The starting design is a 113-residue nanobody (VHH) modelled against a DUF2141 domain-containing protein from Ruegeria. All structures and binding effects here are computed, and none has been measured.

Target: MIKTAFFAGLMALAASQATAGDIQIDITGVDAGRGGVIHVLAFDDKTAFDQSQMAKIVGYAKIPASGSTVSGTLENQKPGQLAIMIHHDQNDNGQFEMKGPIPQEGWAYSKGAGVRSLPAFEDAAIEYDGNTSSLGLKMNYAN

Starting design: DVQLQASGGGSVQAGGSLRLSCVASQNIKKVLVFGWYRQVPGSQRERVALIFGTEVYLAGSVEGRFTISRDNAKNSIYLQMNNLKPEDSAVYYCRAFDEKGYWGQGTQVTVSS

Modelled complex:
Amino acid sequence: MIKTAFFAGLMALAASQATAGDIQIDITGVDAGRGGVIHVLAFDDKTAFDQSQMAKIVGYAKIPASGSTVSGTLENQKPGQLAIMIHHDQNDNGQFEMKGPIPQEGWAYSKGAGVRSLPAFEDAAIEYDGNTSSLGLKMNYAN
Amino acid sequence: DVQLQASGGGSVQAGGSLRLSCVASQNIKKVLVFGWYRQVPGSQRERVALIFGTEVYLAGSVEGRFTISRDNAKNSIYLQMNNLKPEDSAVYYCRAFDEKGYWGQGTQVTVSS
Repeated sequence: MIKTAFFAGLMALAASQATAGDIQIDITGVDAGRGGVIHVLAFDDKTAFDQSQMAKIVGYAKIPASGSTVSGTLENQKPGQLAIMIHHDQNDNGQFEMKGPIPQEGWAYSKGAGVRSLPAFEDAAIEYDGNTSSLGLKMNYAN
Repeated sequence: DVQLQASGGGSVQAGGSLRLSCVASQNIKKVLVFGWYRQVPGSQRERVALIFGTEVYLAGSVEGRFTISRDNAKNSIYLQMNNLKPEDSAVYYCRAFDEKGYWGQGTQVTVSS
């Protein structure tokens, strides 16, 4: 007998998807005494990530290893799956090898992956919505 | 700060070639990552080519036609564009990924059929 019409859909329209956005990467646990720089790499492709195909990254930031917490920005990242890989390049020599032996320098992956073994893309991949956001990662060192 | 000057754009007929240059104001020897991007009005910038150390990437739409290279002695990054097509028409930008991530000025490429 009584029609209850709810116009609840209007508030849902405020949650629009962005076409691309910036991701601030906050890195903790950095041993600044080692010097050098930190490379932040983003992959959106499983094969590229799993095989360390560095030229197929979709995002990159270079951050001075200047404190125990440092930050950088991955600009213009499209929505979808992203896996973040971090390498502390202590001598700033540009040598970046992710296919061979386990790195002798600092490393991190998104979702805290890769502490005990090399992660697959799925272990590190986050679902990015395209909005401006931030992500925290903690650096690991083997000694 | 690294400043970039892009040049080499212009008008060509389909099938023609152009060489884009991006000259940095400072030494680029320690800059690991460089890229070329393009943008048409109303769209976002799209990655065309990337150098990561000694590895190179080319977008599928330009693979086999474009080549990216760097010459550290000249502080320069190049994009050689062969067999140009009308769909390659865009403003092309270069970018150095140093600590501050600077963009170069754009250079217009126009390919007529």

Numbering is sequential along each chain, with no antibody scheme. The binder's CDR2 lies against the target loop spanning Met54 to Ile57, with binder Phe52 also reaching target Leu41, Tyr60 and Phe96. Binder Val33 (CDR1) and Phe97 (CDR3) rest on target Tyr60, and binder Arg95 forms a salt bridge with target Glu75. Each mutant is compared with the parent sequence, the best design up to that point.

## Glu55→Met

With Glu55→Met in CDR2, the binder is predicted to bind much less readily. Glu55 hydrogen-bonds to the backbone of target Met54 and Ala55, whereas the mutant has no reliable placement. Methionine is similar in length but lacks the carboxylate, which suggests that this loop needs a polar partner here.

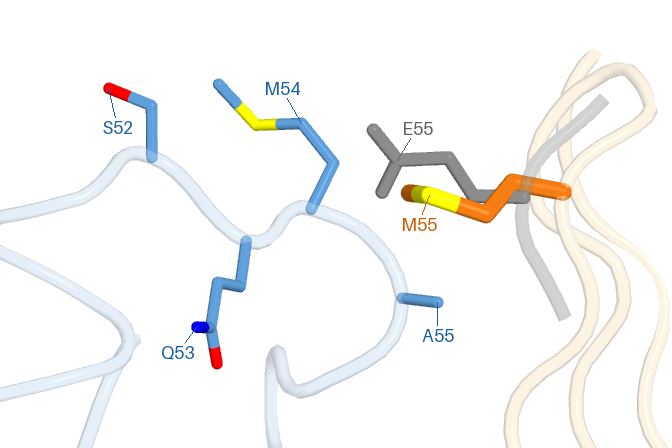
Glu55→Met laid onto the parent's pose near target Met54 and Ala55, with the old side chain gray, the new one orange and target residues blue. These views use one predicted model apiece and draw its polar contacts as dashes; the discussion ignores those that don't recur across predictions.

## Val31→Ile and Val56→Thr

The mutant with Val31→Ile in CDR1 and Val56→Thr in CDR2 is modelled as a stronger binder, and becomes the parent sequence. Position 31 makes no lasting target contact in either form, and position 56 only grazes target Ala55. Binder Glu55 gains packing against Ala55, but the contacts explain little and neither replacement can be credited alone.

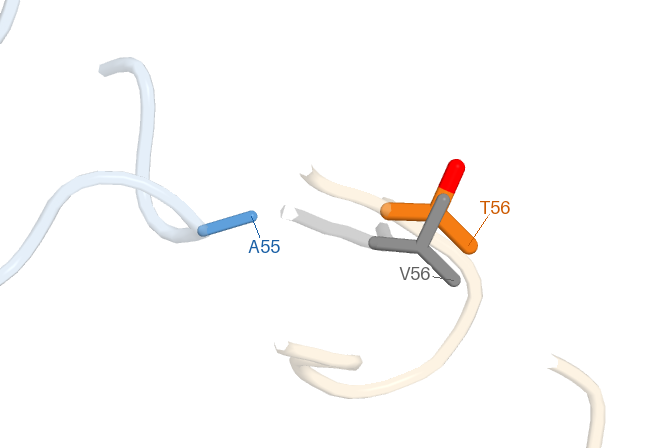
Val56→Thr beside target Ala55.

## Phe52→Tyr

Our calculations indicate that Phe52→Tyr in CDR2 strongly favors complex formation, and it is carried forward. The ring stays against target Leu41, Met54, Ala55, Ile57 and Tyr60, but leaves Phe96. Elsewhere, binder Asp98 gains a hydrogen bond to target Lys62, backbone to backbone. Tyrosine preserves the flat surface that suits this largely hydrophobic patch. Its hydroxyl has no evident hydrogen-bond partner, so the size of the gain is unexplained.

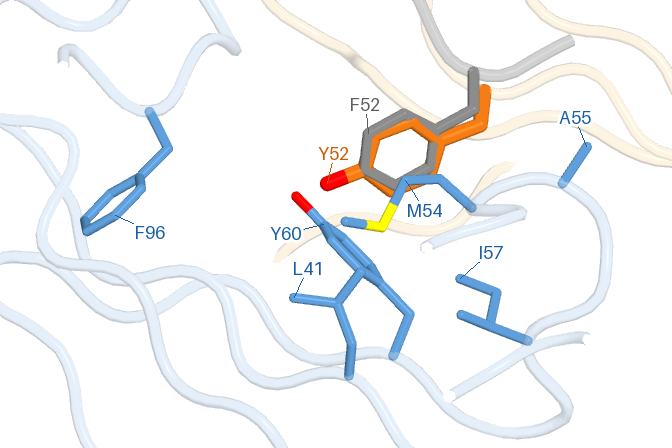
Phe52→Tyr among target Leu41, Met54, Ala55, Ile57, Tyr60 and Phe96.

## Val33→Leu and Tyr52→Leu

With Val33→Leu in CDR1 and Tyr52→Leu in CDR2, predicted binding falls sharply. In the parent sequence both residues touch target Tyr60, but the mutant yields no dependable complex. Leucine is hydrophobic, yet it lacks the broad ring at 52 and is bulkier than valine at 33. Either change could be responsible.

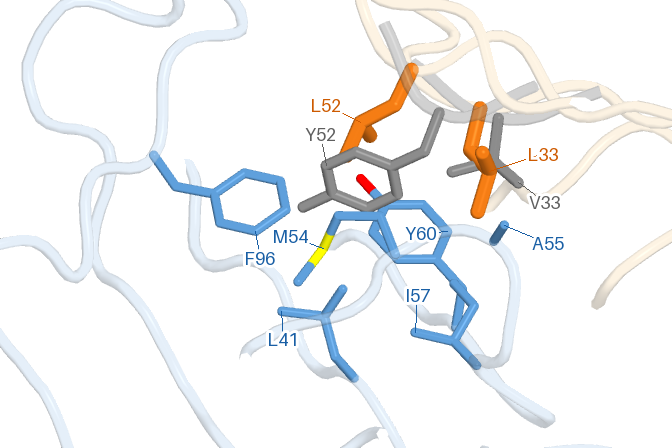
Tyr52→Leu and Val33→Leu near target Leu41, Met54, Ile57 and Tyr60.

## Tyr52→Ser

The Tyr52→Ser mutant is modelled as a far weaker binder, with no settled position on the target. Serine keeps a hydroxyl but is probably much too small to cover the patch from target Met54 across to Tyr60, pointing to the ring as the essential part of tyrosine.

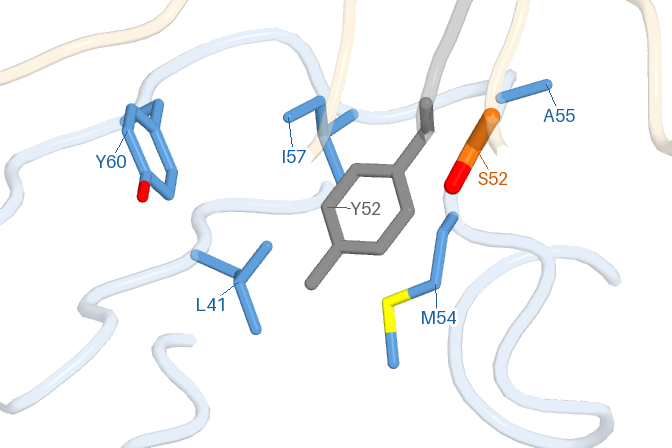
Tyr52→Ser facing target Leu41, Met54, Ala55, Ile57 and Tyr60.

## Tyr57→Leu

Our calculations indicate that Tyr57→Leu in CDR2 strongly disfavors complex formation. Tyr57 lies against target Ala55 and Lys56, and without it the binder cannot be placed with confidence. An aromatic face can shelter the hydrocarbon stem of a lysine, which a shorter, branched leucine may do poorly.

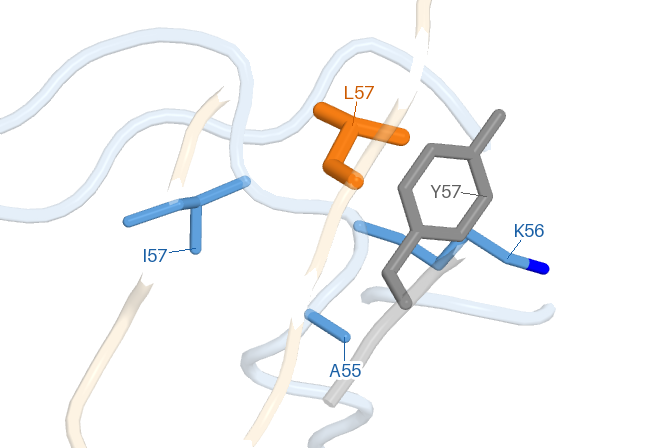
Tyr57→Leu beside target Ala55, Lys56 and Ile57.

## Tyr52→Thr

With Tyr52→Thr, the binder is expected to bind much less readily, and its placement is uncertain. Threonine has one more methyl than serine, but that is apparently little substitute for a ring spanning target Leu41, Ile57 and Tyr60.

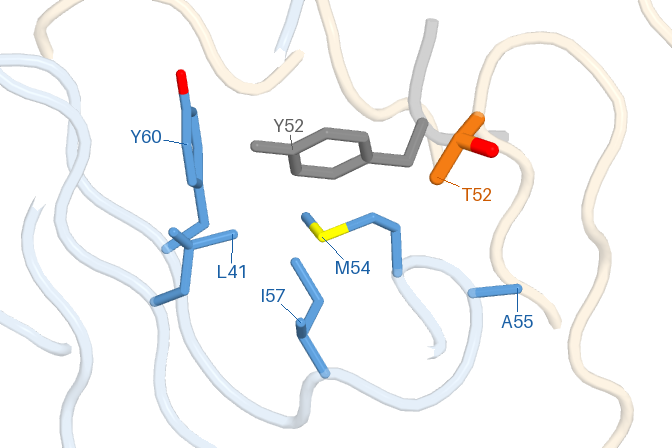
Tyr52→Thr facing target Leu41, Met54, Ala55, Ile57 and Tyr60.

## Tyr52→Thr and Lys100→Arg

The mutant pairing Tyr52→Thr with Lys100→Arg in CDR3 is modelled as far weaker, again without a reliable complex. Lys100 only brushes target Glu75, and arginine retains its charge. Losing the ring at 52 is enough to account for the result, so we learn only that Arg100 does not rescue it.

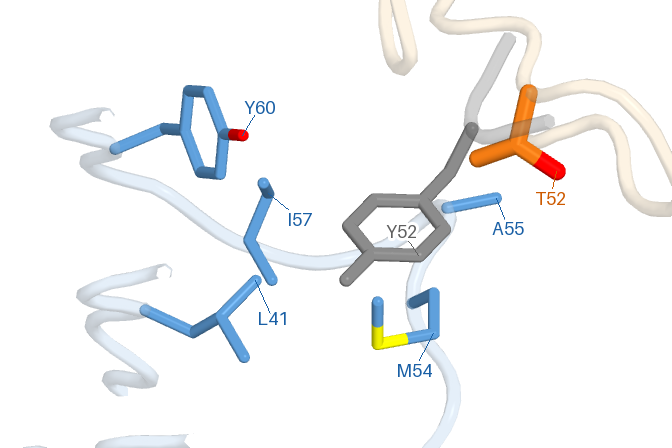
Tyr52→Thr near target Leu41, Met54, Ile57 and Tyr60, in the mutant also carrying Lys100→Arg.

## Tyr52→Phe and Gly101→Ser

Our calculations indicate that Tyr52→Phe with Gly101→Ser in CDR3 is roughly neutral, so the parent sequence stays. Phe52 covers the same patch and regains target Phe96, which binder Leu32 now touches too. Ser101 hydrogen-bonds to target Glu75, as the glycine backbone did, while binder Glu99 leaves target Pro64. Given the earlier gain from tyrosine, serine may be offsetting a loss, or the preference at 52 may depend on context.

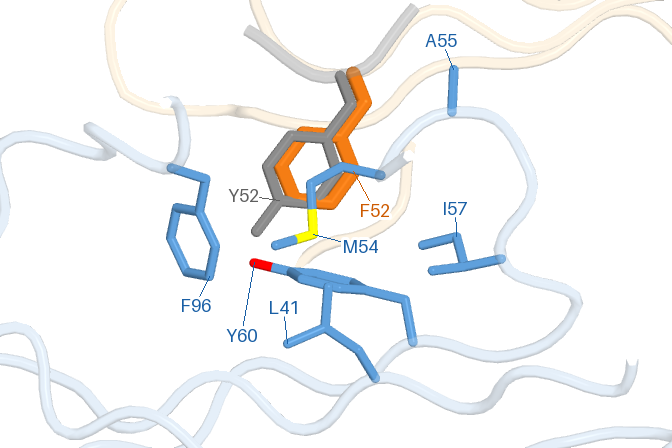
Tyr52→Phe among target Leu41, Met54, Ile57, Tyr60 and Phe96.

## Leu32→Arg and Asp98→Gly

With Leu32→Arg in CDR1 and Asp98→Gly in CDR3, the binder is predicted to bind less readily. Leu32 rests on target His39 and Gly94, whereas arginine hydrogen-bonds to the backbone of target Asn93. Gly98 keeps the backbone bond to target Lys62 but cannot form the aspartate's salt bridge with it. That lost charge pair is a plausible cause, though the replacements are not tested separately.

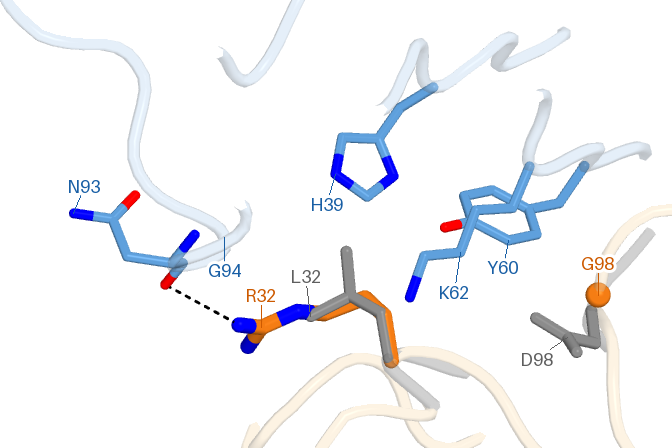
Leu32→Arg and Asp98→Gly near target His39, Lys62, Asn93 and Gly94.

## Phe97→Met and Gly101→Ser

The mutant with Phe97→Met and Gly101→Ser, both in CDR3, is modelled as a stronger binder and becomes the parent sequence. Met97 takes over the packing on target Tyr60, Ser101 hydrogen-bonds to target Glu75 in place of the glycine backbone, and binder Glu99 leaves target Pro64. Flexible methionine may settle against Tyr60 more easily than a rigid ring, but the gain belongs to the pair.

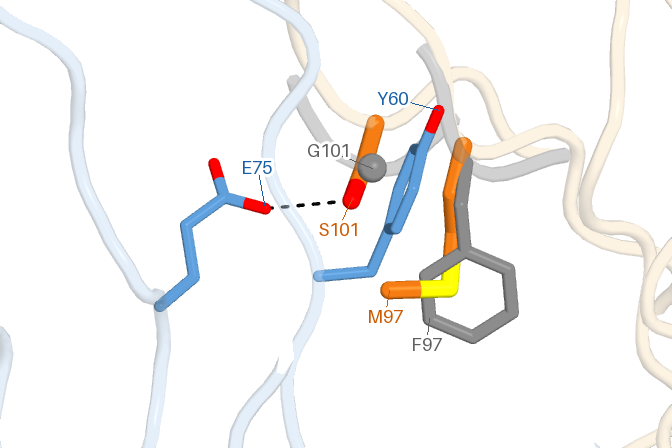
Phe97→Met and Gly101→Ser with target Tyr60 and Glu75.

## Tyr52→Phe and Met97→Arg

Our calculations indicate that Tyr52→Phe with Met97→Arg disfavors complex formation. Phe52 keeps the tyrosine's contacts, and Arg97 both lies on target Tyr60 and hydrogen-bonds to its backbone. Binder Glu99 regains target Pro64. However, binder Lys30 and Asp98 lose their bonds to the backbones of target Asp92 and Lys62, and binder Leu50 leaves target Ile57. These losses suggest a shifted fit, to which either replacement could contribute.

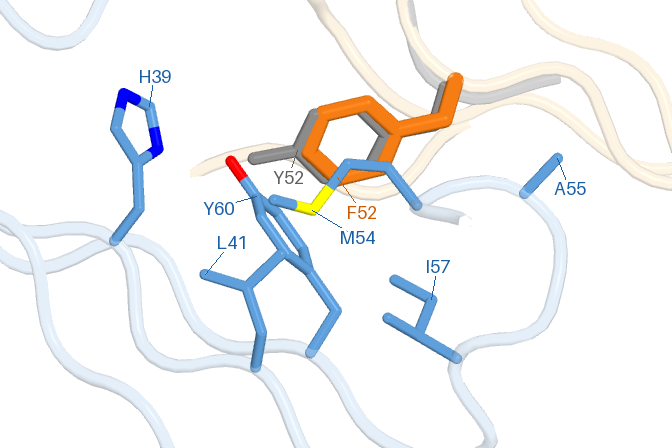
Tyr52→Phe among target His39, Leu41, Met54, Ile57 and Tyr60.

## Leu32→Thr and Ser101→Lys

With Leu32→Thr and Ser101→Lys, predicted binding drops steeply. The shorter Thr32 only skims target His39, Tyr60, Lys62 and Gly94, and Lys101 makes no lasting contact despite the opposite charge of target Glu75. Binder Met97 spreads onto target Ile57, Val58 and Gly59. Meanwhile the binder loses Arg95's salt bridge to Glu75, Asp98's backbone bond to Lys62 and Leu50's packing on Ile57. This wider rearrangement may matter more than either local loss.

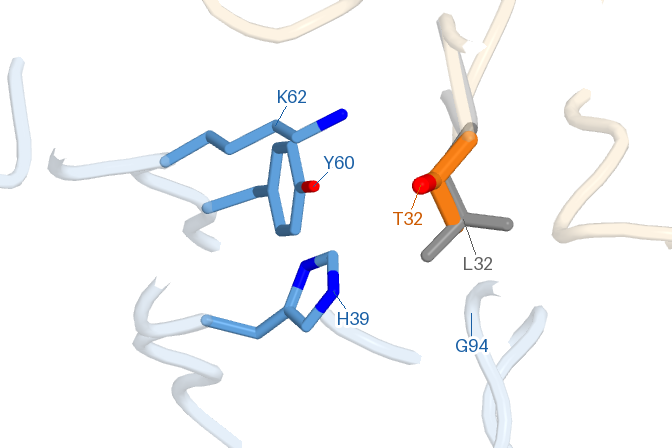
Leu32→Thr near target His39, Tyr60, Lys62 and Gly94.

## Val33→Leu and Thr56→Ile

The mutant with Val33→Leu and Thr56→Ile is modelled as a far weaker binder. Leu33 still rests on target Tyr60, and Ile56 still only grazes target Ala55. Binder Lys30 gains packing on target Asp92, but binder Leu50 lifts off target Ala55 and Ile57, and the salt bridge from Arg95 to target Glu75 breaks. Extra bulk may be pushing the surfaces apart, though from which position is unclear.

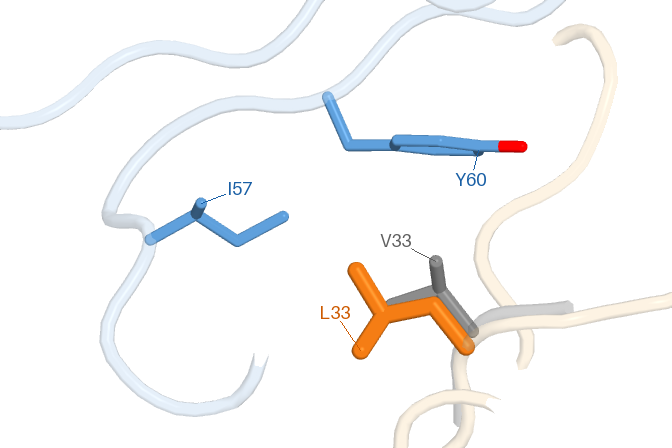
Val33→Leu beside target Ile57 and Tyr60.

## Tyr52→Trp

Our calculations indicate that Tyr52→Trp disfavors complex formation, although the binder stays in place. Tryptophan touches the same target residues as tyrosine, so the contacts do not explain the decline. The patch seems to accept the larger indole but to suit a single ring better.

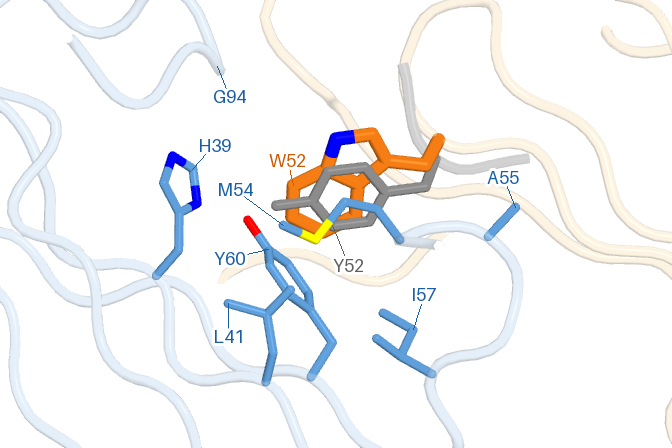
Tyr52→Trp among target His39, Leu41, Met54, Ile57 and Tyr60.

## Ser101→Ala

With Ser101→Ala, the binder is predicted to bind about as before, and the parent sequence is kept. Alanine gives up the hydrogen bond to target Glu75, and binder Asp98 loses its backbone bond to target Lys62. Binder Lys30 trades a backbone bond with target Asp92 for a salt bridge, and binder Glu99 regains target Pro64. The serine hydroxyl appears dispensable, perhaps because these contacts compensate.

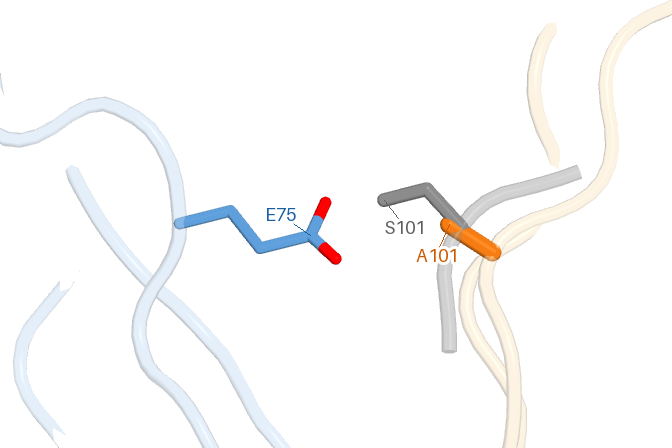
Ser101→Ala beside target Glu75.

## Leu32→Glu

The Leu32→Glu mutant is modelled as about equal in binding, and is not carried forward. Leucine's packing on target His39 and Gly94 gives way to light contact with these and Tyr60. Tolerance of a charge suggests that the position is partly exposed and that its packing adds little. That weakens lost Leu32 packing as an explanation for the declines in the Arg32 and Thr32 mutants.

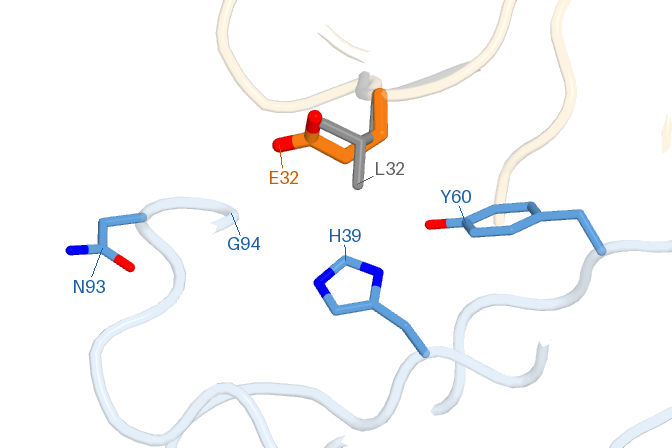
Leu32→Glu near target His39, Tyr60, Asn93 and Gly94.

## What the target wants

The best design carries Val31→Ile, Phe52→Tyr, Val56→Thr, Phe97→Met and Gly101→Ser. It is predicted to bind far better than the start, with a confidently modelled interface.

Final design: DVQLQASGGGSVQAGGSLRLSCVASQNIKKILVFGWYRQVPGSQRERVALIYGTETYLAGSVEGRFTISRDNAKNSIYLQMNNLKPEDSAVYYCRAMDEKSYWGQGTQVTVSS

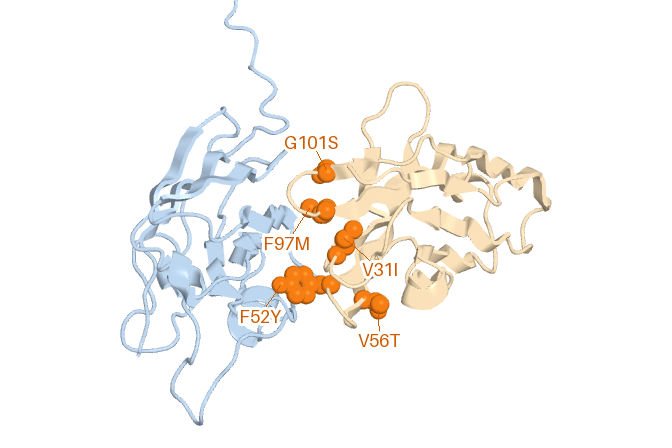
The whole final complex, with the target pale blue, the binder pale orange and side chains that differ from the start as orange spheres.

The predictions favor a binder anchored by CDR2. Position 52 needs an aromatic ring over target Leu41, Met54, Ala55, Ile57 and Tyr60, preferably tyrosine, with phenylalanine workable in some backgrounds and tryptophan less suitable. They also favor keeping binder Glu55 against the backbone of target Met54, and the Tyr57 ring against target Ala55 and Lys56.

Around this core, the favored design sets binder Val33 and Met97 on target Tyr60, and pairs binder Arg95 and Asp98 with target Glu75 and Lys62. The evidence for these is less direct, since it comes from double mutants. Binder positions 32 and 101 are more forgiving, accepting glutamate and alanine respectively.

The predictions argue most clearly against small polar residues at 52, methionine at 55 and leucine at 57. Leucine at 33 or 52 and arginine or lysine at 32, 97 or 101 are also suspect, though each appears only alongside another replacement.